# Tuning a nanobody against the potassium binding protein Kbp

The target was Kbp, a potassium binding protein from the bacterium Chiayiivirga flava, and the binder was a 118-residue nanobody.

Target sequence: MSLFDFVKSAGEKLLDLNPAKQASDLLVEHVRKFRLGGDDLKVERDGGKVTVSGRAKTQEEREKIVLALGNVAGVEQVQDVIFIDPSNTGPAPTPPSPLDAPAPAALQTAPAAQFYTVQKGDTLSAISKQFYGNANLYNRIFEANRPMLTHPDKIYPGQALRIPPKAD

Starting nanobody: QVQLVESGGGLVQPGGSLRLSCVDSRSISSTDQLNWYRQAPGKERELVAALNSQGYTLYADSVKGRFTISRDNAKNTVYLQMRDLKPEDTAVYYCNLINEITGRVTPWGQGTQVTVSS

In silico complex, binder last:
Amino acid sequence: MSLFDFVKSAGEKLLDLNPAKQASDLLVEHVRKFRLGGDDLKVERDGGKVTVSGRAKTQEEREKIVLALGNVAGVEQVQDVIFIDPSNTGPAPTPPSPLDAPAPAALQTAPAAQFYTVQKGDTLSAISKQFYGNANLYNRIFEANRPMLTHPDKIYPGQALRIPPKAD
Amino acid sequence: QVQLVESGGGLVQPGGSLRLSCVDSRSISSTDQLNWYRQAPGKERELVAALNSQGYTLYADSVKGRFTISRDNAKNTVYLQMRDLKPEDTAVYYCNLINEITGRVTPWGQGTQVTVSS
């Protein structure tokens, strides 16, 4: 689950104008404009392979960072070396309360999603029918890919999306 | 319920060493990220060390070169070796596990107190 493949010719055109050193900074800036990743986020580029390290608060954020990088034109692989740090996502141990006993429900990062590469002619509704059996669940896919995805109709061939498991 | 039990804390002089242990009554999974956190009074809990399922480690800048996270699979135990301890390291230390496939995070234990004082 640590090396992900992407369509090199698709995605945001950030890297064409910049040397490899500036490419790493541009990639970090690109992730941070989506308000993803911690202060220790690092990106290293070797040709079409990008290695990302640092911390994310949740598995969802980790996956979104990987997608934000993978959907940059010229990136064909992302090596994920991100650590999940939920230290501020739940209460510290406190004097026992009624909720401590059932606390596993506060546990607390999403399960790993599937990544799906958009095909020519796809809509989010069609993808939703493929993965969930129900085209009307497309908004779950849209929300799972915000803020990189700004509108449900603005997907493109070669774009990678995270498809969260049907919850519950 | 899974509950991790931290131990090995105590009172130590600056420059001293301690090894913290974290024992899981159930097996530690090969897909778990292993973590040590600390929380000083009035401060937010912070991650100080992590070891992921691929063997990569991460350390907070304040502890790099002084702390080492490791595991002993035979004993189902996670360790934090702390060297060159400083008063700033005084805190309650906690471990937890995060399963990298399911996203499950173990509940917090009671922690173990580390006090660095002359």

The site centred on Kbp's V81 to N88, a strand and loop with hydrophobic side chains at F83, I84 and P86. Around it lay the target's N-terminus, R55, R62 and a long loop rich in proline and alanine. Residues are numbered sequentially along each chain, without an antibody numbering scheme.

All structures and binding outcomes came from computer models, and none was measured. Each mutant was made from the running best, initially the starting nanobody, and compared with it.

## 1. Q33R

The binder's Q33, in CDR1, lay against target F83 and hydrogen-bonded to the backbone of target I84. Should it become arginine, the model predicted, recognition of Kbp would deteriorate sharply. The mutant could not be placed reliably. Arginine is longer and charged, and probably could not reproduce the amide's fit beside this hydrophobic patch.

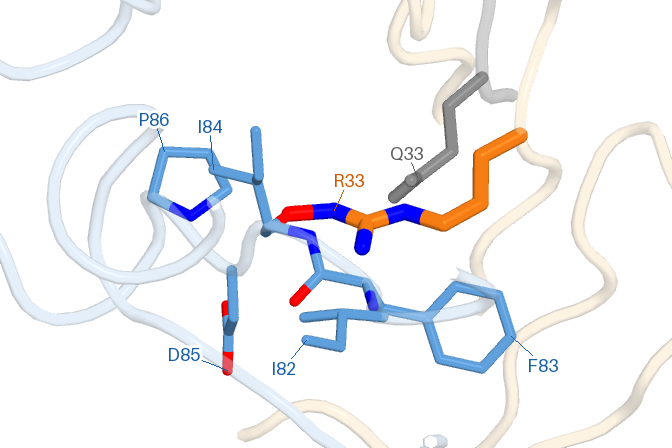
Q33R near target F83 and I84, with the old side chain gray, the new one orange and target residues blue. Throughout, dashed lines are the polar contacts of just the one model drawn; the text counts only contacts that most of the models share.

## 2. A50V + N52Q + I101K

In CDR2, A50 and N52 both touched target F83, while I101 in CDR3 shared a backbone hydrogen bond with target A112. Under these mutations, the predicted interface became weaker, and no dependable binding orientation emerged. Larger side chains may have crowded F83, although the new lysine could also have contributed.

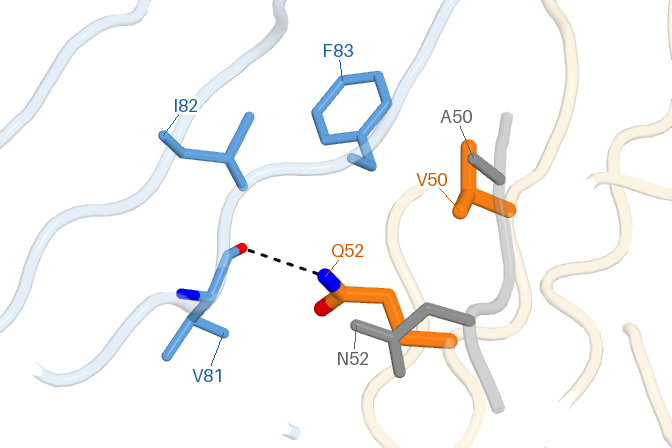
N52Q and A50V beside target V81, I82 and F83.

## 3. Q33D + I98G + G103A

Q33 held target F83 and I84, I98 in CDR3 covered target I84 and P86, and G103 grazed target T109 and A110. The takeaway was that predicted binding deteriorated greatly, leaving the complex poorly defined. Aspartate cannot donate a hydrogen bond as glutamine does, and glycine offers no hydrophobic side chain, so either could plausibly account for the loss.

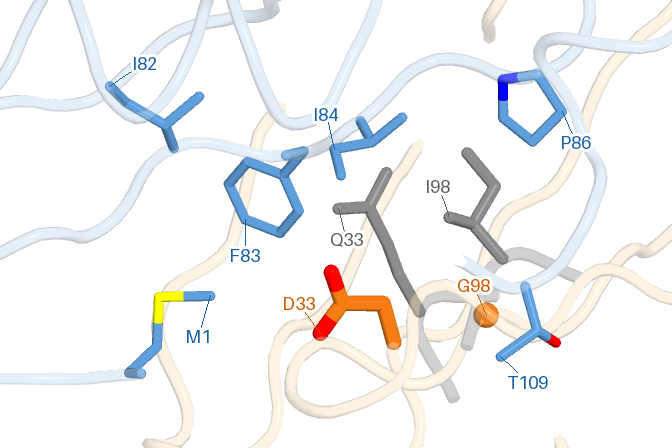
Q33D and I98G around target F83, I84 and P86.

## 4. G103M

The binder's G103 made only marginal contact with target T109 and A110. With methionine there, the modelled association seemed to hold. The nanobody adopted a different pose, in which M103 met target T58, I84 and P86. This apparently traded one arrangement for another without net gain, and the mutation was not kept.

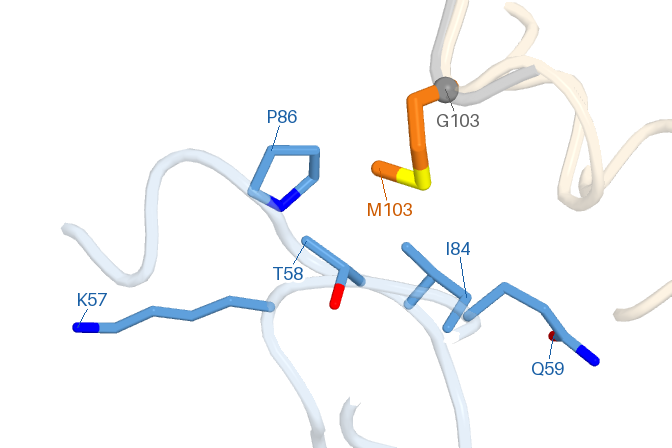
G103M near target T58, I84 and P86, with the old binder overlaid on the new pose.

## 5. L34P + Y56I + L58Y

L34 in CDR1 had no consistent target partner. In CDR2, Y56 rested on target V81, and L58 on target R55 and F83. This binder was a weaker predicted hit than the running best, and its position on Kbp was uncertain. Proline removes a backbone hydrogen-bond donor and may have distorted the nanobody, but its effect was not separated from the others.

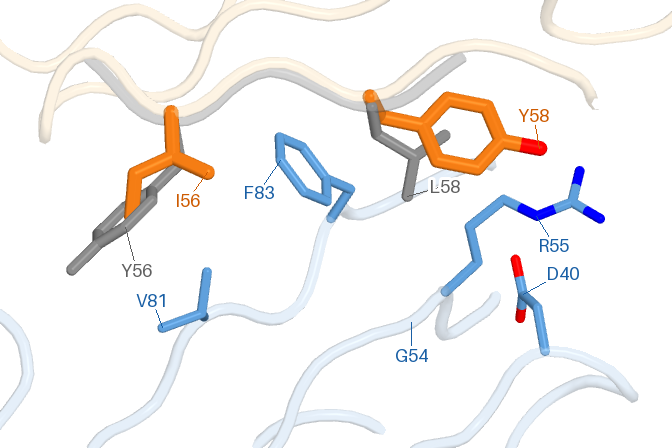
L58Y and Y56I near target R55, V81 and F83.

## 6. V105I

V105, in CDR3, only brushed target L107 and T109. Should isoleucine replace it, recognition was expected to improve. I105 nestled against target P86, L107 and Q108 and formed a backbone hydrogen bond with L107. The backbones of binder T102 and G103 also gained hydrogen bonds to target Q108 and T109, respectively. The extra carbon probably filled a hydrophobic gap and helped align CDR3 with the target loop. This mutant became the running best.

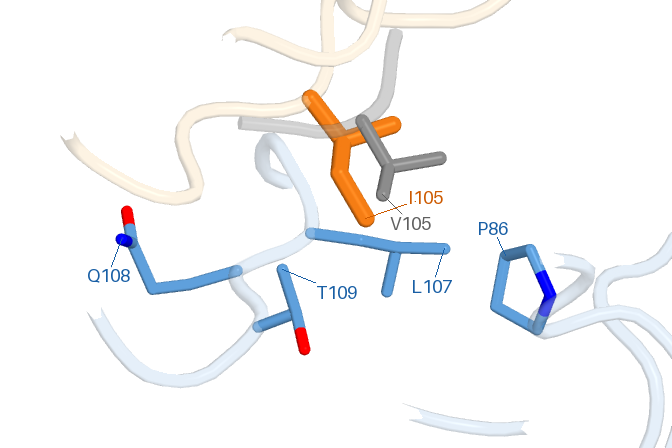
V105I among target P86, L107, Q108 and T109.

## 7. Y56F + R104Y

Y56 contacted target V81, and R104 in CDR3 lightly touched target A106, L107 and Q108. Under this pair, the computed interface became much weaker. F56 reached both V81 and F83, but Y104 found no stable partner and the pose shifted. Binder I101, T102 and G103 lost their backbone hydrogen bonds to the target loop, which likely outweighed any added packing.

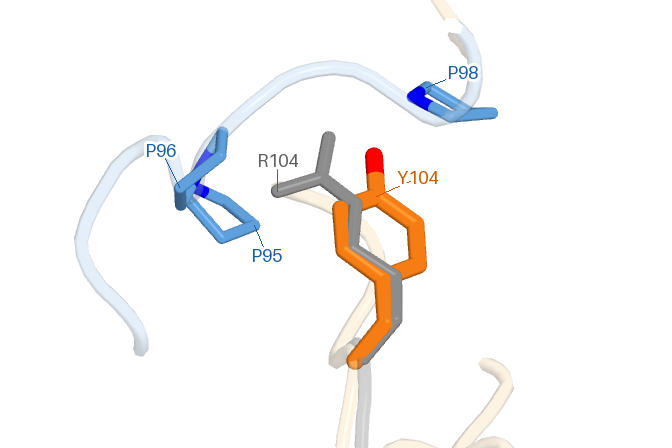
R104Y near target P95, P96 and P98, with the old binder overlaid on the new pose.

## 8. L51M + I105W

L51 in CDR2 skimmed target F83, while I105 sat against target P86, L107 and Q108. The modelled result was a large deterioration in binding. M51 remained peripheral, but W105 lay against target P86, P95 and P96 in a shifted pose. Binder Y37 gained a hydrogen bond to target D85, and I101 touched target P111, yet the backbone bonds from CDR3 to the target loop disappeared. Tryptophan was probably too bulky for the space isoleucine had filled.

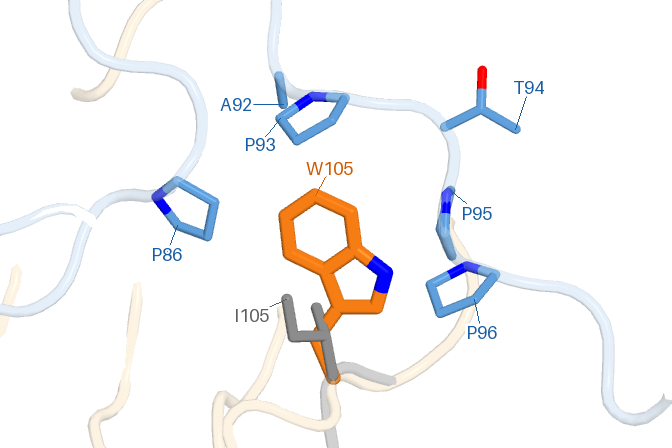
I105W near target P86, P95 and P96, with the old binder overlaid on the new pose.

## 9. R104Y

Here R104, at the fringe of target A106 to Q108, was mutated alone. With tyrosine, the predicted association seemed to deteriorate. Y104 again lacked a steady contact, the pose shifted, and the same backbone bonds were lost as in mutant 7. R104Y thus sufficed to disturb the pairing, perhaps by altering the shape of CDR3. The larger loss in mutant 7 suggested that Y56F had added a cost there.

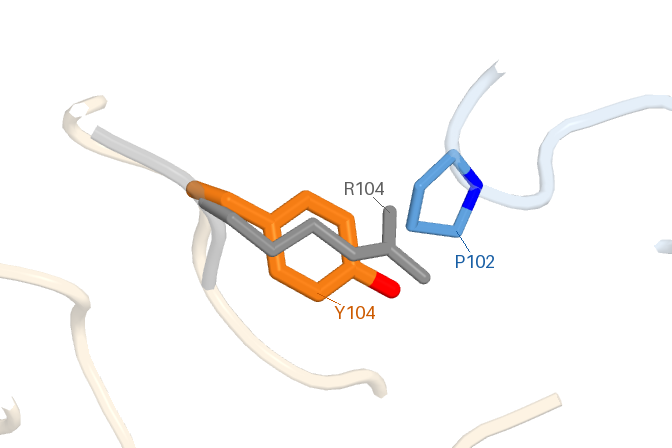
R104Y near target P102, with the old binder overlaid on the new pose.

## 10. Y56F + G103N

Y56 lay on target V81, and the backbone of G103 hydrogen-bonded to target Q108 and T109. This binder was a far weaker predicted hit than the running best. F56 kept V81, while N103 touched target Q59 and hydrogen-bonded to target T109 and A110. However, binder T102 and I105 lost their hold on target Q108. A side chain at 103 may have strained the paired loops, though the contacts did not fully explain so large a loss.

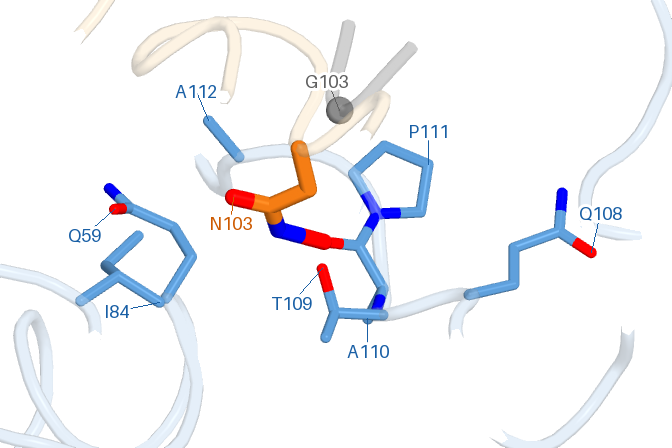
G103N among target Q59, Q108, T109 and A110.

## 11. Y56F + T57I + L58Y

Along CDR2, Y56 touched target V81, T57 grazed target F83, and L58 met target G54, R55 and F83. Should all three change, the model indicated, recognition would improve. F56 spread across target Q79, V81 and F83, and I57 stayed marginal. Y58 lay against R55 and F83 and added a hydrogen bond to R55, a plausible benefit of a ring bearing a hydroxyl. Y56F and L58Y had each appeared in poorer mutants, so no single mutation could be credited. All three entered the running best.

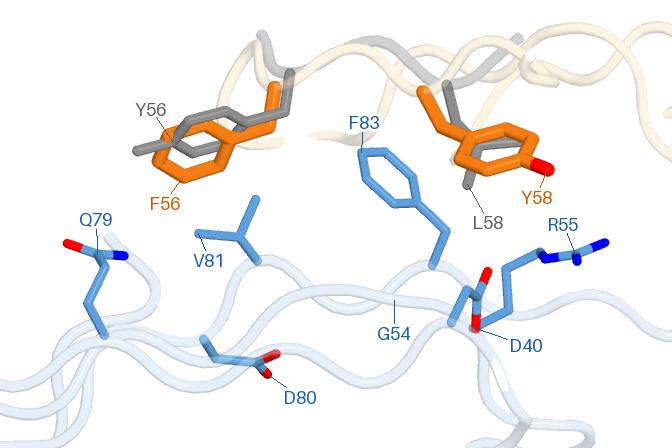
L58Y and Y56F against target R55, Q79, V81 and F83.

## 12. G103A + I105L + P107Y

G103 and I105 bonded to the target loop through their backbones, I105 also covered target P86, and binder P107 touched target L107. Under these mutations, the predicted interface became far weaker. A103 touched target Q59 but lost the bonds glycine had made, and binder T102 released target Q108. L105 retained only L107, while Y107 met target P104 and A105. Even conservative changes at 103 and 105 may have spoiled the fit, although P107Y could share the blame.

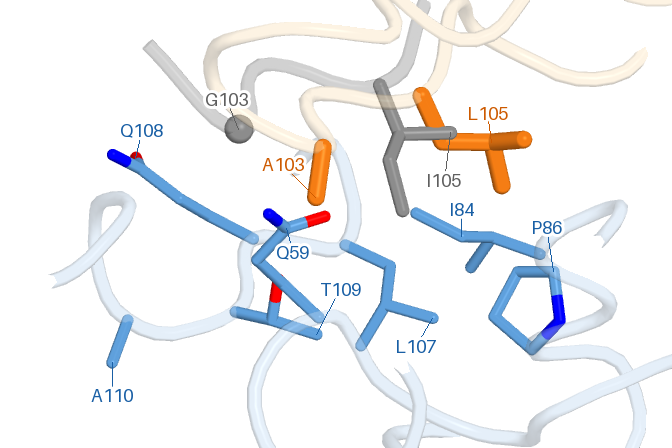
I105L and G103A near target Q59, P86, L107 and T109.

## 13. Q33L + N35Y + G103Y

Q33 hydrogen-bonded to target I84, neighbouring N35 just reached that residue, and G103 paired with target Q108 and T109. The upshot was a steep fall in predicted binding, with no trustworthy placement. Leucine cannot make the glutamine's hydrogen bond, and the tyrosines may have crowded the interface.

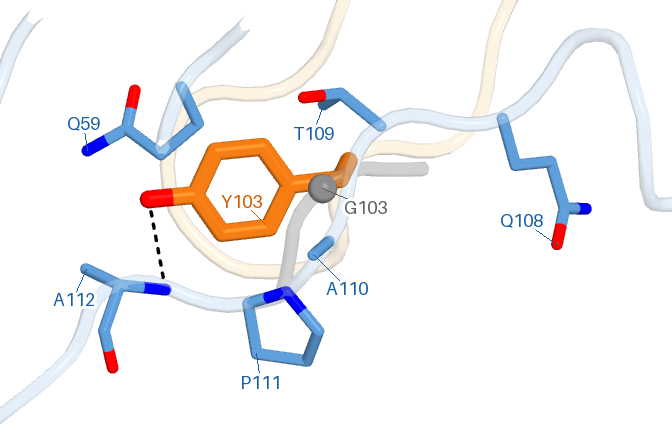
G103Y beside target Q59, Q108, T109 and A110.

## 14. A50L + P107I

Binder A50 sat against target F83, and binder P107 against target L107. With both replaced, the modelled association seemed to deteriorate severely, and the model settled on no reliable complex. As with valine in mutant 2, a larger residue at 50 may have collided with F83. Losing proline may also have loosened CDR3.

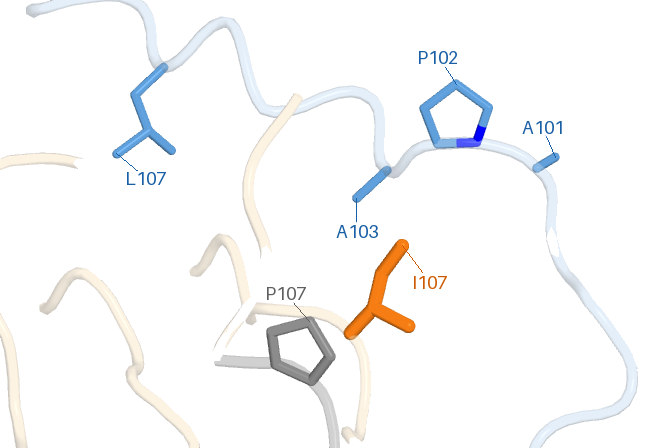
P107I near target A101, P102, A103 and L107.

## 15. Q54N + R104Q

Q54 in CDR2 rested on target M1 and S2, and R104 had slight contact with target L107 and Q108. This binder was a stronger predicted hit than the running best. N54 hydrogen-bonded to the backbone of M1 and kept S2, while Q104 stayed peripheral. Framework Y94 gained contact with target P93. The shorter amide may have suited the N-terminus, and glutamine, flexible like arginine, apparently avoided the disruption seen with tyrosine. Their contributions were not separated, and both were kept.

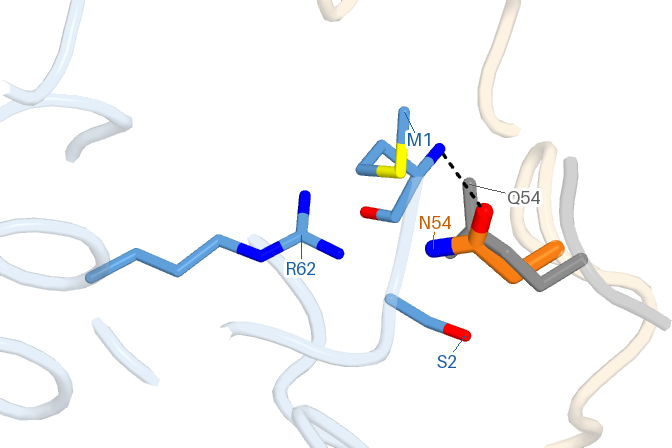
Q54N beside target M1, S2 and R62.

## What Kbp wants from a binder

Mutant 15 was the best overall, carrying Q54N + Y56F + T57I + L58Y + R104Q + V105I. Its interface was modelled with confidence, and its predicted binding was far better than that of the starting nanobody.

Final nanobody: QVQLVESGGGLVQPGGSLRLSCVDSRSISSTDQLNWYRQAPGKERELVAALNSNGFIYYADSVKGRFTISRDNAKNTVYLQMRDLKPEDTAVYYCNLINEITGQITPWGQGTQVTVSS

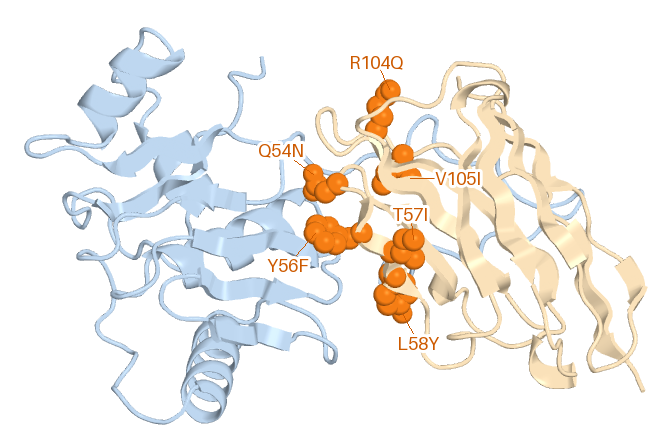
The final complex, with the target pale blue, the binder pale orange and side chains that differ from the start as orange spheres.

The predictions favored a close fit around target F83: glutamine at binder position 33 to bond with the backbone of target I84, compact A50 and N52, and aromatic F56 and Y58, the last also bonding to target R55. Nearby, the short amide of N54 engaged the target's N-terminus.

In CDR3, they favored isoleucine at 105, the only improvement traced to a single mutation, with I98 covering target I84 and P86. Backbone bonds from binder I101, G103 and I105 held target A112, T109 and L107, and binder E100 formed a salt bridge with target R62. From the framework, Y37 and L47 met target D85, while R45, Y94 and W108 met target P93.

The predictions argued most directly against arginine at 33 and tyrosine at 104. Evidence from combined mutations also discouraged other replacements of Q33, larger residues at 50, leucine or tryptophan at 105, and changes to G103 or P107 once the loops were paired. New side-chain contacts did not compensate in the models when that backbone pairing was lost.